# Nanobody substitutions against ammonia monooxygenase

The target is bacterial ammonia monooxygenase, possibly just one domain of it.

Target sequence: MSKVREIKSSLNETKLLFECPGCGYAHVVDSRWNFNDDFDKPTFSPSVLVNKDDSTRRCHSFVTDGKIRFLDDCYHELAGKTVDLPDLDLDEWE

Starting nanobody, numbered sequentially along the chain: QVQLQESGGGLVQPGGSLRLSCAASGTDVRYSIMGWYRQAPGKERELVASIYPEDFPRYAESVEGRFTISRDNVKNTLYLQMNSLKPEDTAMYYCRDLKSNSWGQGTQVTVSS

Folding the sequences together gives this model.
């Protein structure tokens, strides 16, 4: 089961979506990231940084080979830890 | 537990506008994947618009250019701005949070002269 989903907007912008187990929400990346084209064991480069300027919500990670490694500056309980990315359950969206 | 409450429906003439609201609790709409669905009598429920993190919207072809999905992170509320309304837009409109699979009870939109 895939860990990443490609999403196209109505304006043909393409983004990649994965679930963040630290935040409990999805994150998106776009063409600014390199992607290894492996939807089951994704690698993105460089790091994924969400809410850079809000330390109460900041999430900073490296996604490598289907795992997500959180840096110490994350706001959530997985800061400093590495876990598997969750599989996406796409059936519920349509 | 996620709870959603729609409002803003009503009766409007063709060409008119309405703004639907979906007040949310139990999730932060800023980071949620959410959408608006509609169901007309005798038809299946269909996706009208969805929004992903980083304000990335998607629209059904039938509403493209007329409807705009957005959110107010302070009020924790999702919106659907509906412009240039047509009789075929008549339906019950529902808000949905994808991760929890939570639905509101709906708000009726009726477009007729």
């Amino acid at each position: 089961m895939s860990k990443v989903r490609e999403i196209k907007s109505s304006l043909n912008e393409t983004k990649l979506l994965f679930e963040c187990p630290g935040c409990g929400y999805a994150h998106v990346v776009d063409s600014r990231w390199n992607f290894n084209d492996d939807f089951d064991k994704p690698t993105f480069s460089p790091s994924v940084l969400v809410n850079k300027d809000d330390s109460t919500r900041r999430c900073h990670s490296f996604v490598t080979d289907g795992k997500i490694r959180f840096l110490d500056d994350c706001y959530h309980e997985l800061a400093g830890k590495t876990v598997d990315l969750p599989d996406l359950d796409l059936d519920e969206w349509e | 537990q996620v709870q959603l409450q729609e409002s803003g429906g009503g009766l409007v003439q063709p060409g008119g506008s309405l703004r639907l609201s979906c007040a949310a609790s139990g999730t932060d709409v800023r980071y949620s994947i959410m959408g608006w669905y509609r169901q007309a009598p005798g038809k299946e429920r269909e996706l009208v618009a969805s929004i992903y993190p980083e304000d990335f919207p998607r629209y059904a072809e039938s509403v493209e250019g007329r409807f705009t999905i957005s959110r107010d992170n302070v009020k924790n509320t999702l919106y659907l701005q509906m412009n240039s309304l047509k009789p075929e837009d008549t339906a019950m409109y529902y808000c949905r949070d994808l991760k929890s699979n939570s639905w509101g009870q709906g708000t009726q939109v009726t477009v007729s002269s």

Every structure and binding outcome here is a prediction from a modeled interface, not a measurement.

## Round 1

Once phenylalanine in place of Tyr31, alanine in place of Ser32 and phenylalanine in place of Ile33 are introduced, the nanobody is predicted to bind far more weakly. The variant has no reliable pose, so we reason from the old CDR1 contacts. Tyr31 lies against the target's Tyr25, Asn51 and Arg57 and hydrogen-bonds to Asn51, which phenylalanine cannot do. Ser32 only grazes the target, but Ile33 sits against its Leu17, Ala26 and Trp93, where a ring may not fit. The starting design remains the reference, the best so far, on which each round builds.

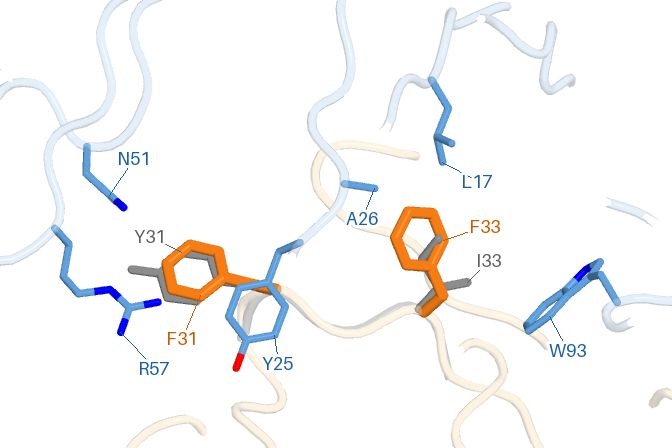
Phe31 and Phe33 overlaid on the earlier pose near target Tyr25, Asn51 and Trp93, with old side chains gray, new ones orange and target residues blue. The close-ups each come from a single predicted structure, whose polar contacts are dashed; the text counts only contacts that most of the models share.

## Round 2

Let's talk about tyrosine in place of Pro53 and aspartate in place of Arg58. Together they badly hurt predicted binding and are discarded. Aspartate looks attractive, since Arg58 is near the target's like-charged Arg5. But Pro53 rests on target Ala26, and tyrosine might crowd that spot or loosen CDR2. With no dependable pose, we cannot apportion the blame.

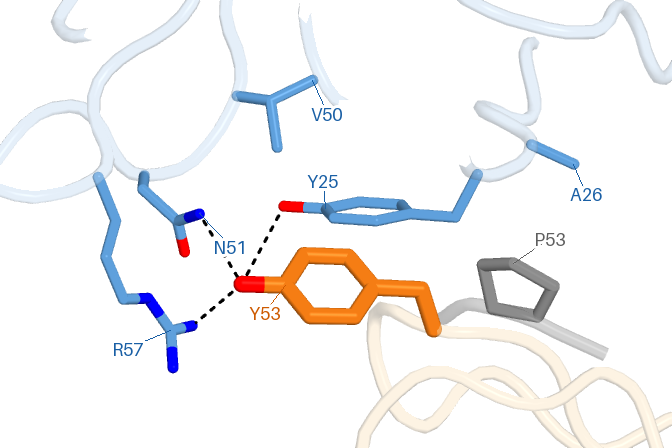
Tyrosine in place of Pro53, near target Tyr25, Ala26 and Asn51.

## Round 3

With tyrosine in place of Gly35 and leucine in place of Ser50, computed affinity hardly moves. Gly35 merely brushes the target's Trp93, whereas Tyr35 packs against its Asp91 and hydrogen-bonds to that backbone. Leu50 meets Trp93 as serine did. The pose shifts, however: binder Tyr37 also reaches Asp91, while Ile33 and Leu98 leave Trp93. Gains and losses seem to cancel, and the reference stands.

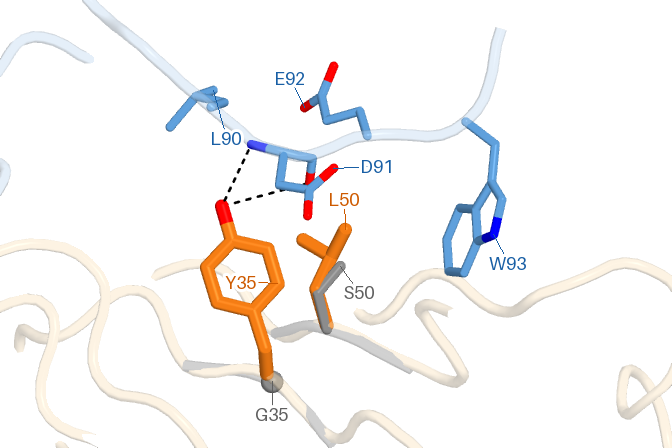
Tyr35 and Leu50 by target Asp91 and Trp93, with the old binder overlaid on the new pose.

## Round 4

The complex bearing lysine in place of Tyr31, glycine in place of Ser32 and phenylalanine in place of Ser50 is predicted to be far looser than the reference, which we keep. The model cannot place this variant with confidence. Lysine would put a positive charge near target Arg57, glycine could make CDR1 floppier, and phenylalanine may be too large beside target Trp93.

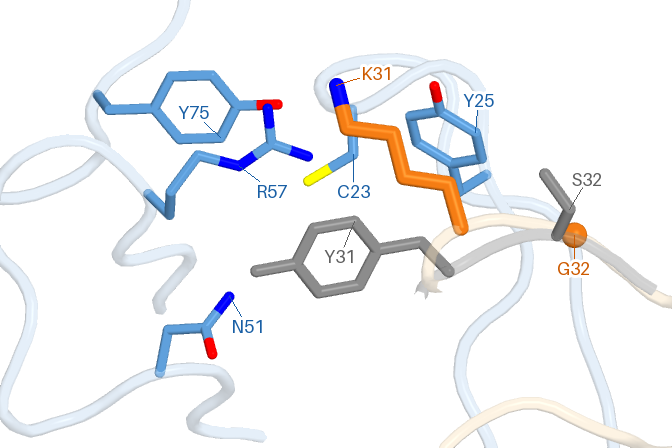
Lys31 and Gly32 overlaid on the earlier pose, near target Tyr25, Asn51 and Arg57.

## Round 5

Once leucine replaces Ile33, glutamine replaces Ser50 and phenylalanine replaces Tyr59, the nanobody becomes a much weaker predicted binder, and all three are dropped. No convincing pose emerges. Tyr59 has no consistent target contact, so suspicion falls on the other two, which both touch target Trp93. Leucine branches differently from isoleucine, and glutamine needs more room than serine.

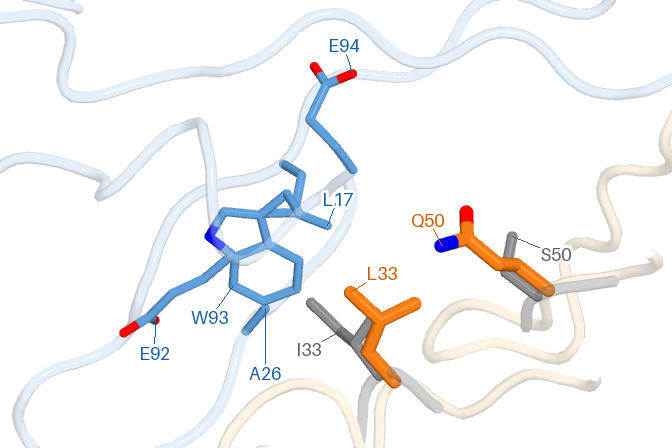
Leu33 and Gln50 near target Leu17, Ala26 and Trp93.

## Round 6

Next come asparagine in place of Tyr31 and lysine in place of Pro57. They leave predicted binding about the same, and neither is adopted. Asn31 still meets target Tyr25 but loses Asn51 and Arg57, and binder Asp28 gives up its backbone hydrogen bond to Tyr25 and salt bridge to Arg57. Lys57, like proline, only skims target Ser9 and Ser10. The contacts do not explain why these losses cost so little, but the bond to Asn51 appears dispensable.

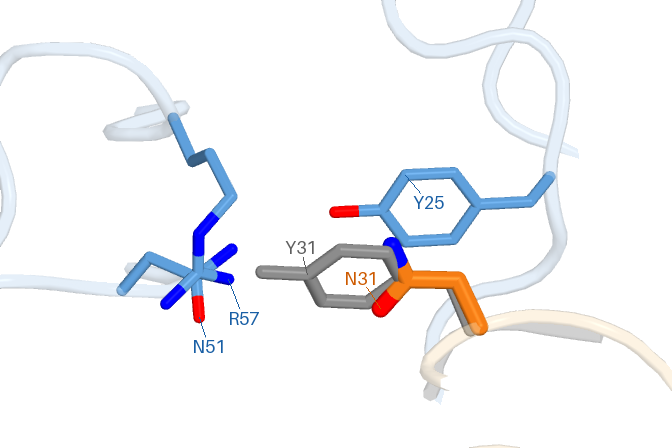
Asparagine in place of Tyr31, near target Tyr25, Asn51 and Arg57.

## Round 7

With tryptophan in place of Thr27, glutamate in place of Asp28 and isoleucine in place of Leu98, predicted affinity moves downward, so the reference holds. The pose is uncertain. Tryptophan adds bulk where threonine just reaches target Tyr25, and glutamate lengthens the acid that pairs with target Arg57. In CDR3, isoleucine may fit less well than Leu98 against the target's Glu92 and Trp93.

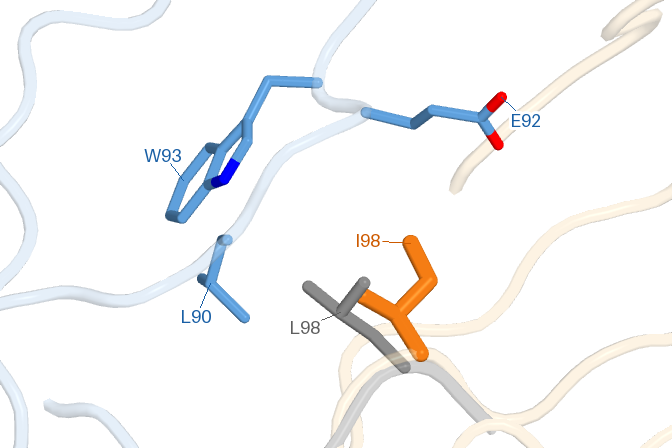
Isoleucine in place of Leu98, by target Leu90, Glu92 and Trp93.

## Round 8

The complex bearing tyrosine in place of Ser32 and serine in place of Pro53 is likely far looser in the model, and we set it aside. Lacking a trustworthy pose, we can only suggest that a ring crowds target Tyr25, or that serine gives up proline's rigidity and nonpolar contact with target Ala26. Both a large and a small replacement for Pro53 have now accompanied steep losses.

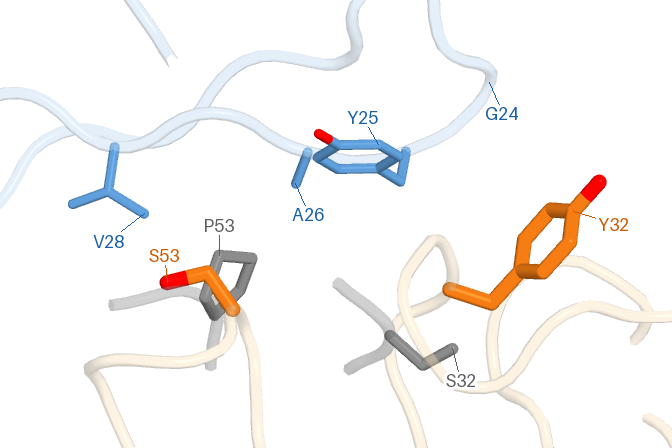
Tyr32 and Ser53 near target Tyr25, Ala26 and Val28.

## Round 9

Once alanine in place of Ser50 and lysine in place of Arg58 are introduced, the nanobody becomes a tighter predicted binder and the new reference. Ala50 keeps the contact with target Trp93, and its methyl group plausibly suits the indole better than a hydroxyl does. Lys58 lightly touches target Lys8 and Ser10 instead of sitting near Arg5, perhaps easing repulsion. Either could be responsible.

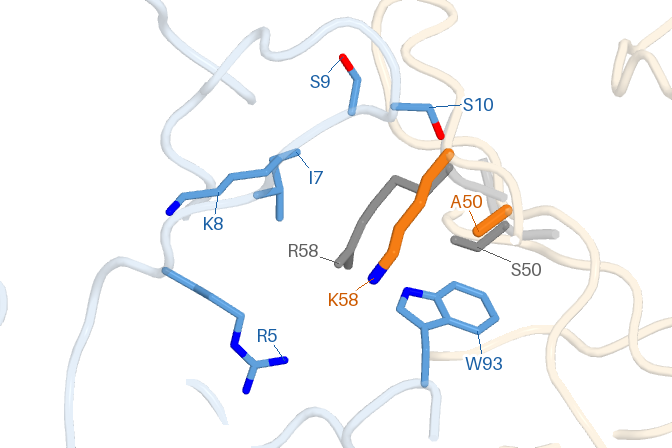
Ala50 and Lys58 with target Arg5, Lys8, Ser10 and Trp93.

## Round 10

Let's talk about threonine in place of Pro57 and arginine in place of Leu98. The pair sharply hurts predicted binding and is not kept. Thr57 finds no lasting contact. Arg98 forms a salt bridge with target Glu19 and a hydrogen bond to the backbone of Asp89, but abandons leucine's packing on Leu90 and Trp93. The pose shifts, and binder Ile33 also loses Trp93 while Tyr31 loses Asn51. The new polar contacts apparently cannot repay the lost packing.

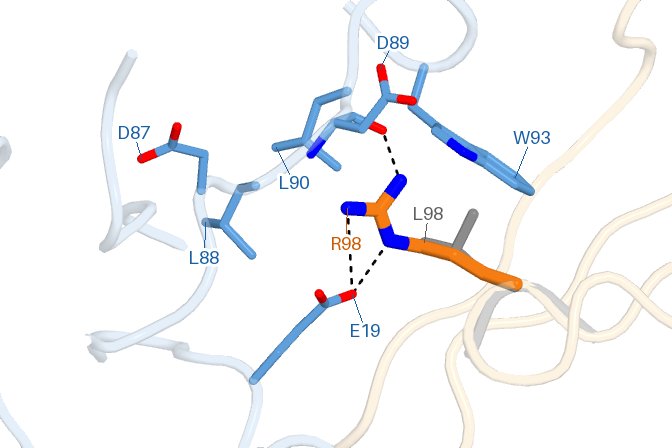
Arg98 with target Glu19, Asp89 and Trp93, the old binder overlaid on the new pose.

## Round 11

With methionine in place of Ala50 and glycine in place of Leu98, computed affinity falls steeply, and the reference is unchanged. No pose is well defined. Glycine removes the side chain that covers target Leu90 and Trp93, while methionine may crowd Trp93. Size alone is not the whole story at position 50, since leucine was tolerated there alongside Tyr35.

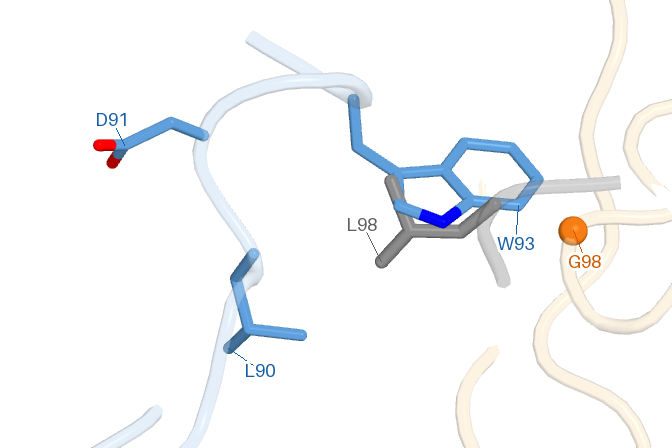
Glycine in place of Leu98, by target Leu90, Asp91 and Trp93.

## Round 12

The complex bearing histidine in place of Tyr52 and phenylalanine in place of Arg96 is expected to be far looser, so both are rejected. Its geometry is unresolved, but much is at stake. Tyr52 packs against the target's Ile7, Leu17 and Trp93 and hydrogen-bonds to Trp93, a reach the shorter histidine may lack. Phenylalanine cannot reproduce the salt bridge from Arg96 to target Asp91.

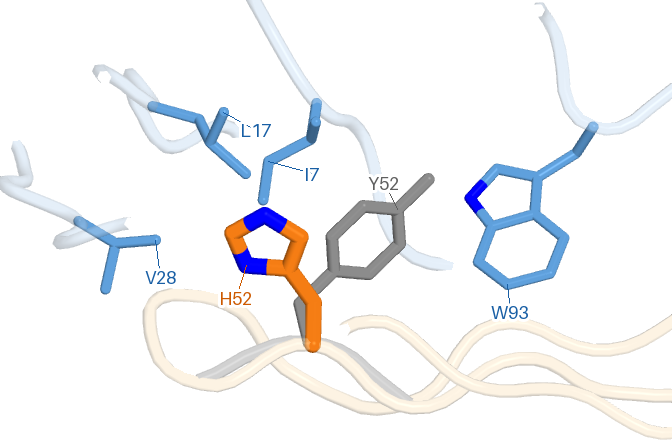
His52 overlaid on the earlier pose, near target Ile7, Leu17 and Trp93.

## Round 13

Once phenylalanine replaces Tyr31 and glutamate replaces Tyr52, the nanobody is predicted to bind far more weakly, and we retain the reference. Again the pose is unreliable. Phe31 cannot hydrogen-bond to target Asn51, but round 6 tolerated losing that bond. The likelier problem is glutamate's charge among the target's nonpolar Ile7, Leu17 and Trp93.

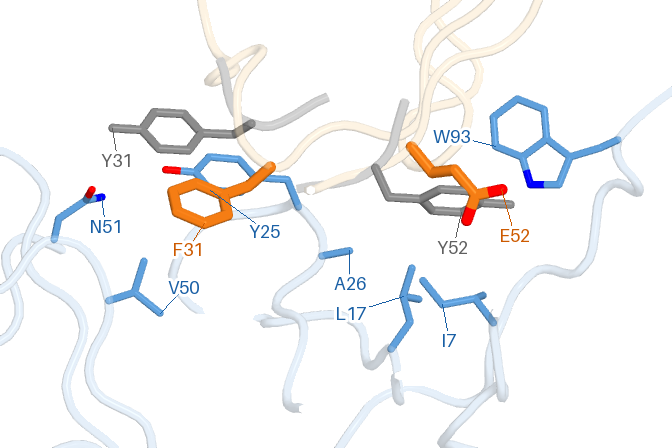
Phe31 and Glu52 near target Ile7, Leu17, Asn51 and Trp93.

## Round 14

Now consider isoleucine in place of Asp28, valine in place of Phe56 and threonine in place of Pro57. They help predicted binding and enter the reference. Ile28 keeps the backbone hydrogen bond to target Tyr25 and trades the Arg57 salt bridge for packing on that tyrosine. Val56 retains target Ser9 and Lys15 but releases Ile7, Lys8 and Glu13. Thr57, which has the amide hydrogen proline lacks, makes a backbone-to-backbone hydrogen bond with target Ser10. It made none in round 10, so the bond seems to depend on context, and no single substitution can claim the gain.

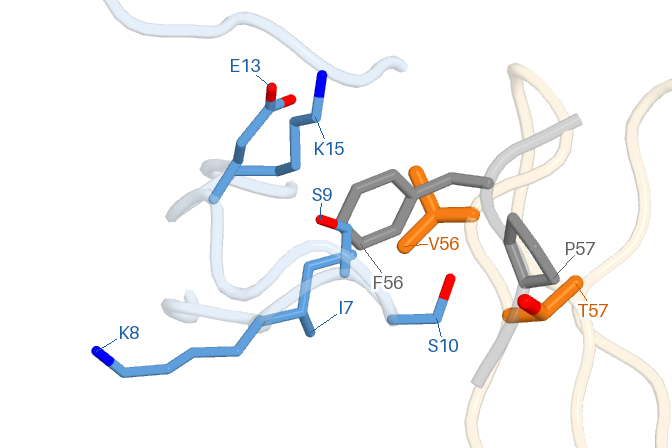
Val56 and Thr57 beside target Ser9, Ser10 and Lys15.

## Round 15

With valine in place of Ile28 and tyrosine in place of Thr57, predicted affinity moves downward, and the reference stays. Val28 preserves both the packing and the backbone bond with target Tyr25. Tyr57 loses the bond to target Ser10 and only brushes Lys8, Ser9 and Ser10. That is the more obvious cause, though valine's smaller surface may contribute.

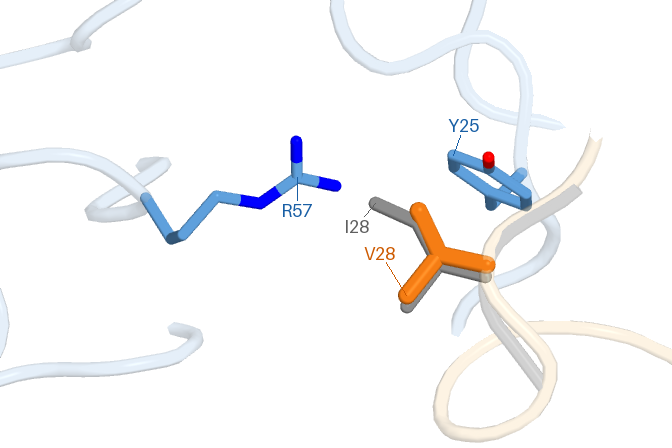
Valine in place of Ile28, by target Tyr25 and Arg57.

## Round 16

The complex bearing alanine in place of Ser32 and phenylalanine in place of Met34 is predicted to be tighter, and both are kept. Ala32 packs on target Tyr25, which serine only grazed, and binder Thr27 gains a hydrogen bond to the same residue. Phe34 has no stable target contact, whereas methionine brushed Trp93, so any benefit is presumably indirect. Binder Ile33 moves from Leu17 and Trp93 to Leu90, and Tyr37 trades packing on Trp93 for a hydrogen bond to the Glu92 backbone. Ala32 also appeared in round 1, suggesting the trouble there lay with its companions.

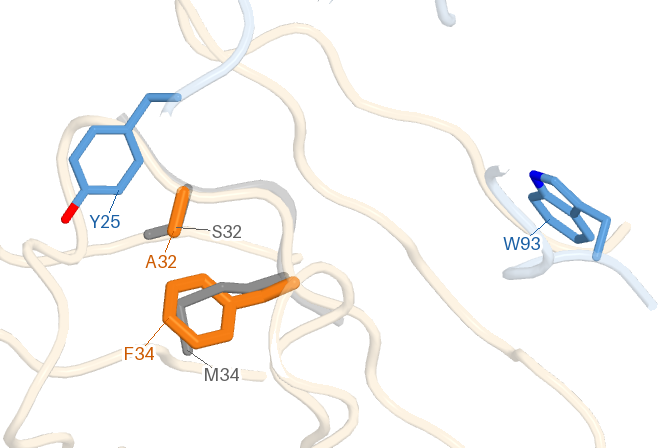
Ala32 and Phe34 with target Tyr25 and Trp93.

## What this target wants

The best design combines rounds 9, 14 and 16. It has a confidently modeled interface and is predicted to bind far better than the start.

Final sequence: QVQLQESGGGLVQPGGSLRLSCAASGTIVRYAIFGWYRQAPGKERELVAAIYPEDVTKYAESVEGRFTISRDNVKNTLYLQMNSLKPEDTAMYYCRDLKSNSWGQGTQVTVSS

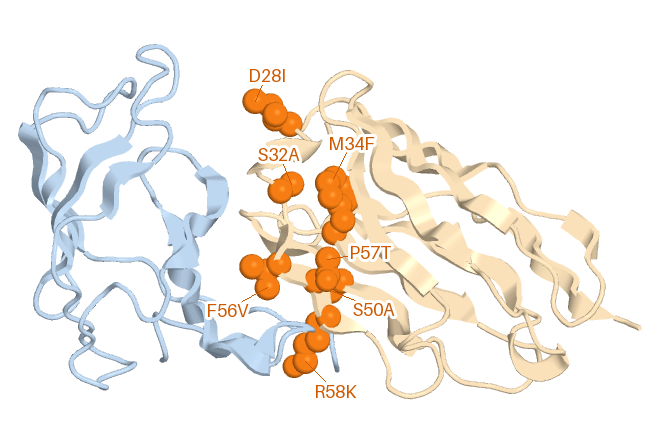
The whole final complex, target pale blue and binder pale orange, with side chains that differ from the start as orange spheres.

The predictions favor a CDR1 gathered around target Tyr25: a hydrogen-bonding Thr27, a nonpolar Ile28, a small Ala32 and Tyr31, which also reaches target Asn51 and Arg57. In CDR2 they favor a small residue at 50, Tyr52 against target Ile7, Glu92 and Trp93, and Pro53 on Leu17, Ala26 and Val28. A compact Val56 and a backbone bond from Thr57 suit the stretch at target Ser9 and Ser10. Lysine is retained at 58, although it ends up near target Arg5.

The target's segment from Leu90 to Trp93 takes nonpolar contacts from binder Ile33, Leu47 and Leu98, and a hydrogen bond from Tyr37. In CDR3, basic Arg96 and Lys99 pair with target Asp91 and Glu19.

The predictions discourage replacing Ile33, Tyr52, Pro53 or Leu98, putting phenylalanine, glutamine or methionine at 50, and buying a salt bridge at the expense of packing around Trp93. Because substitutions always came in groups, these preferences are inferences from combinations.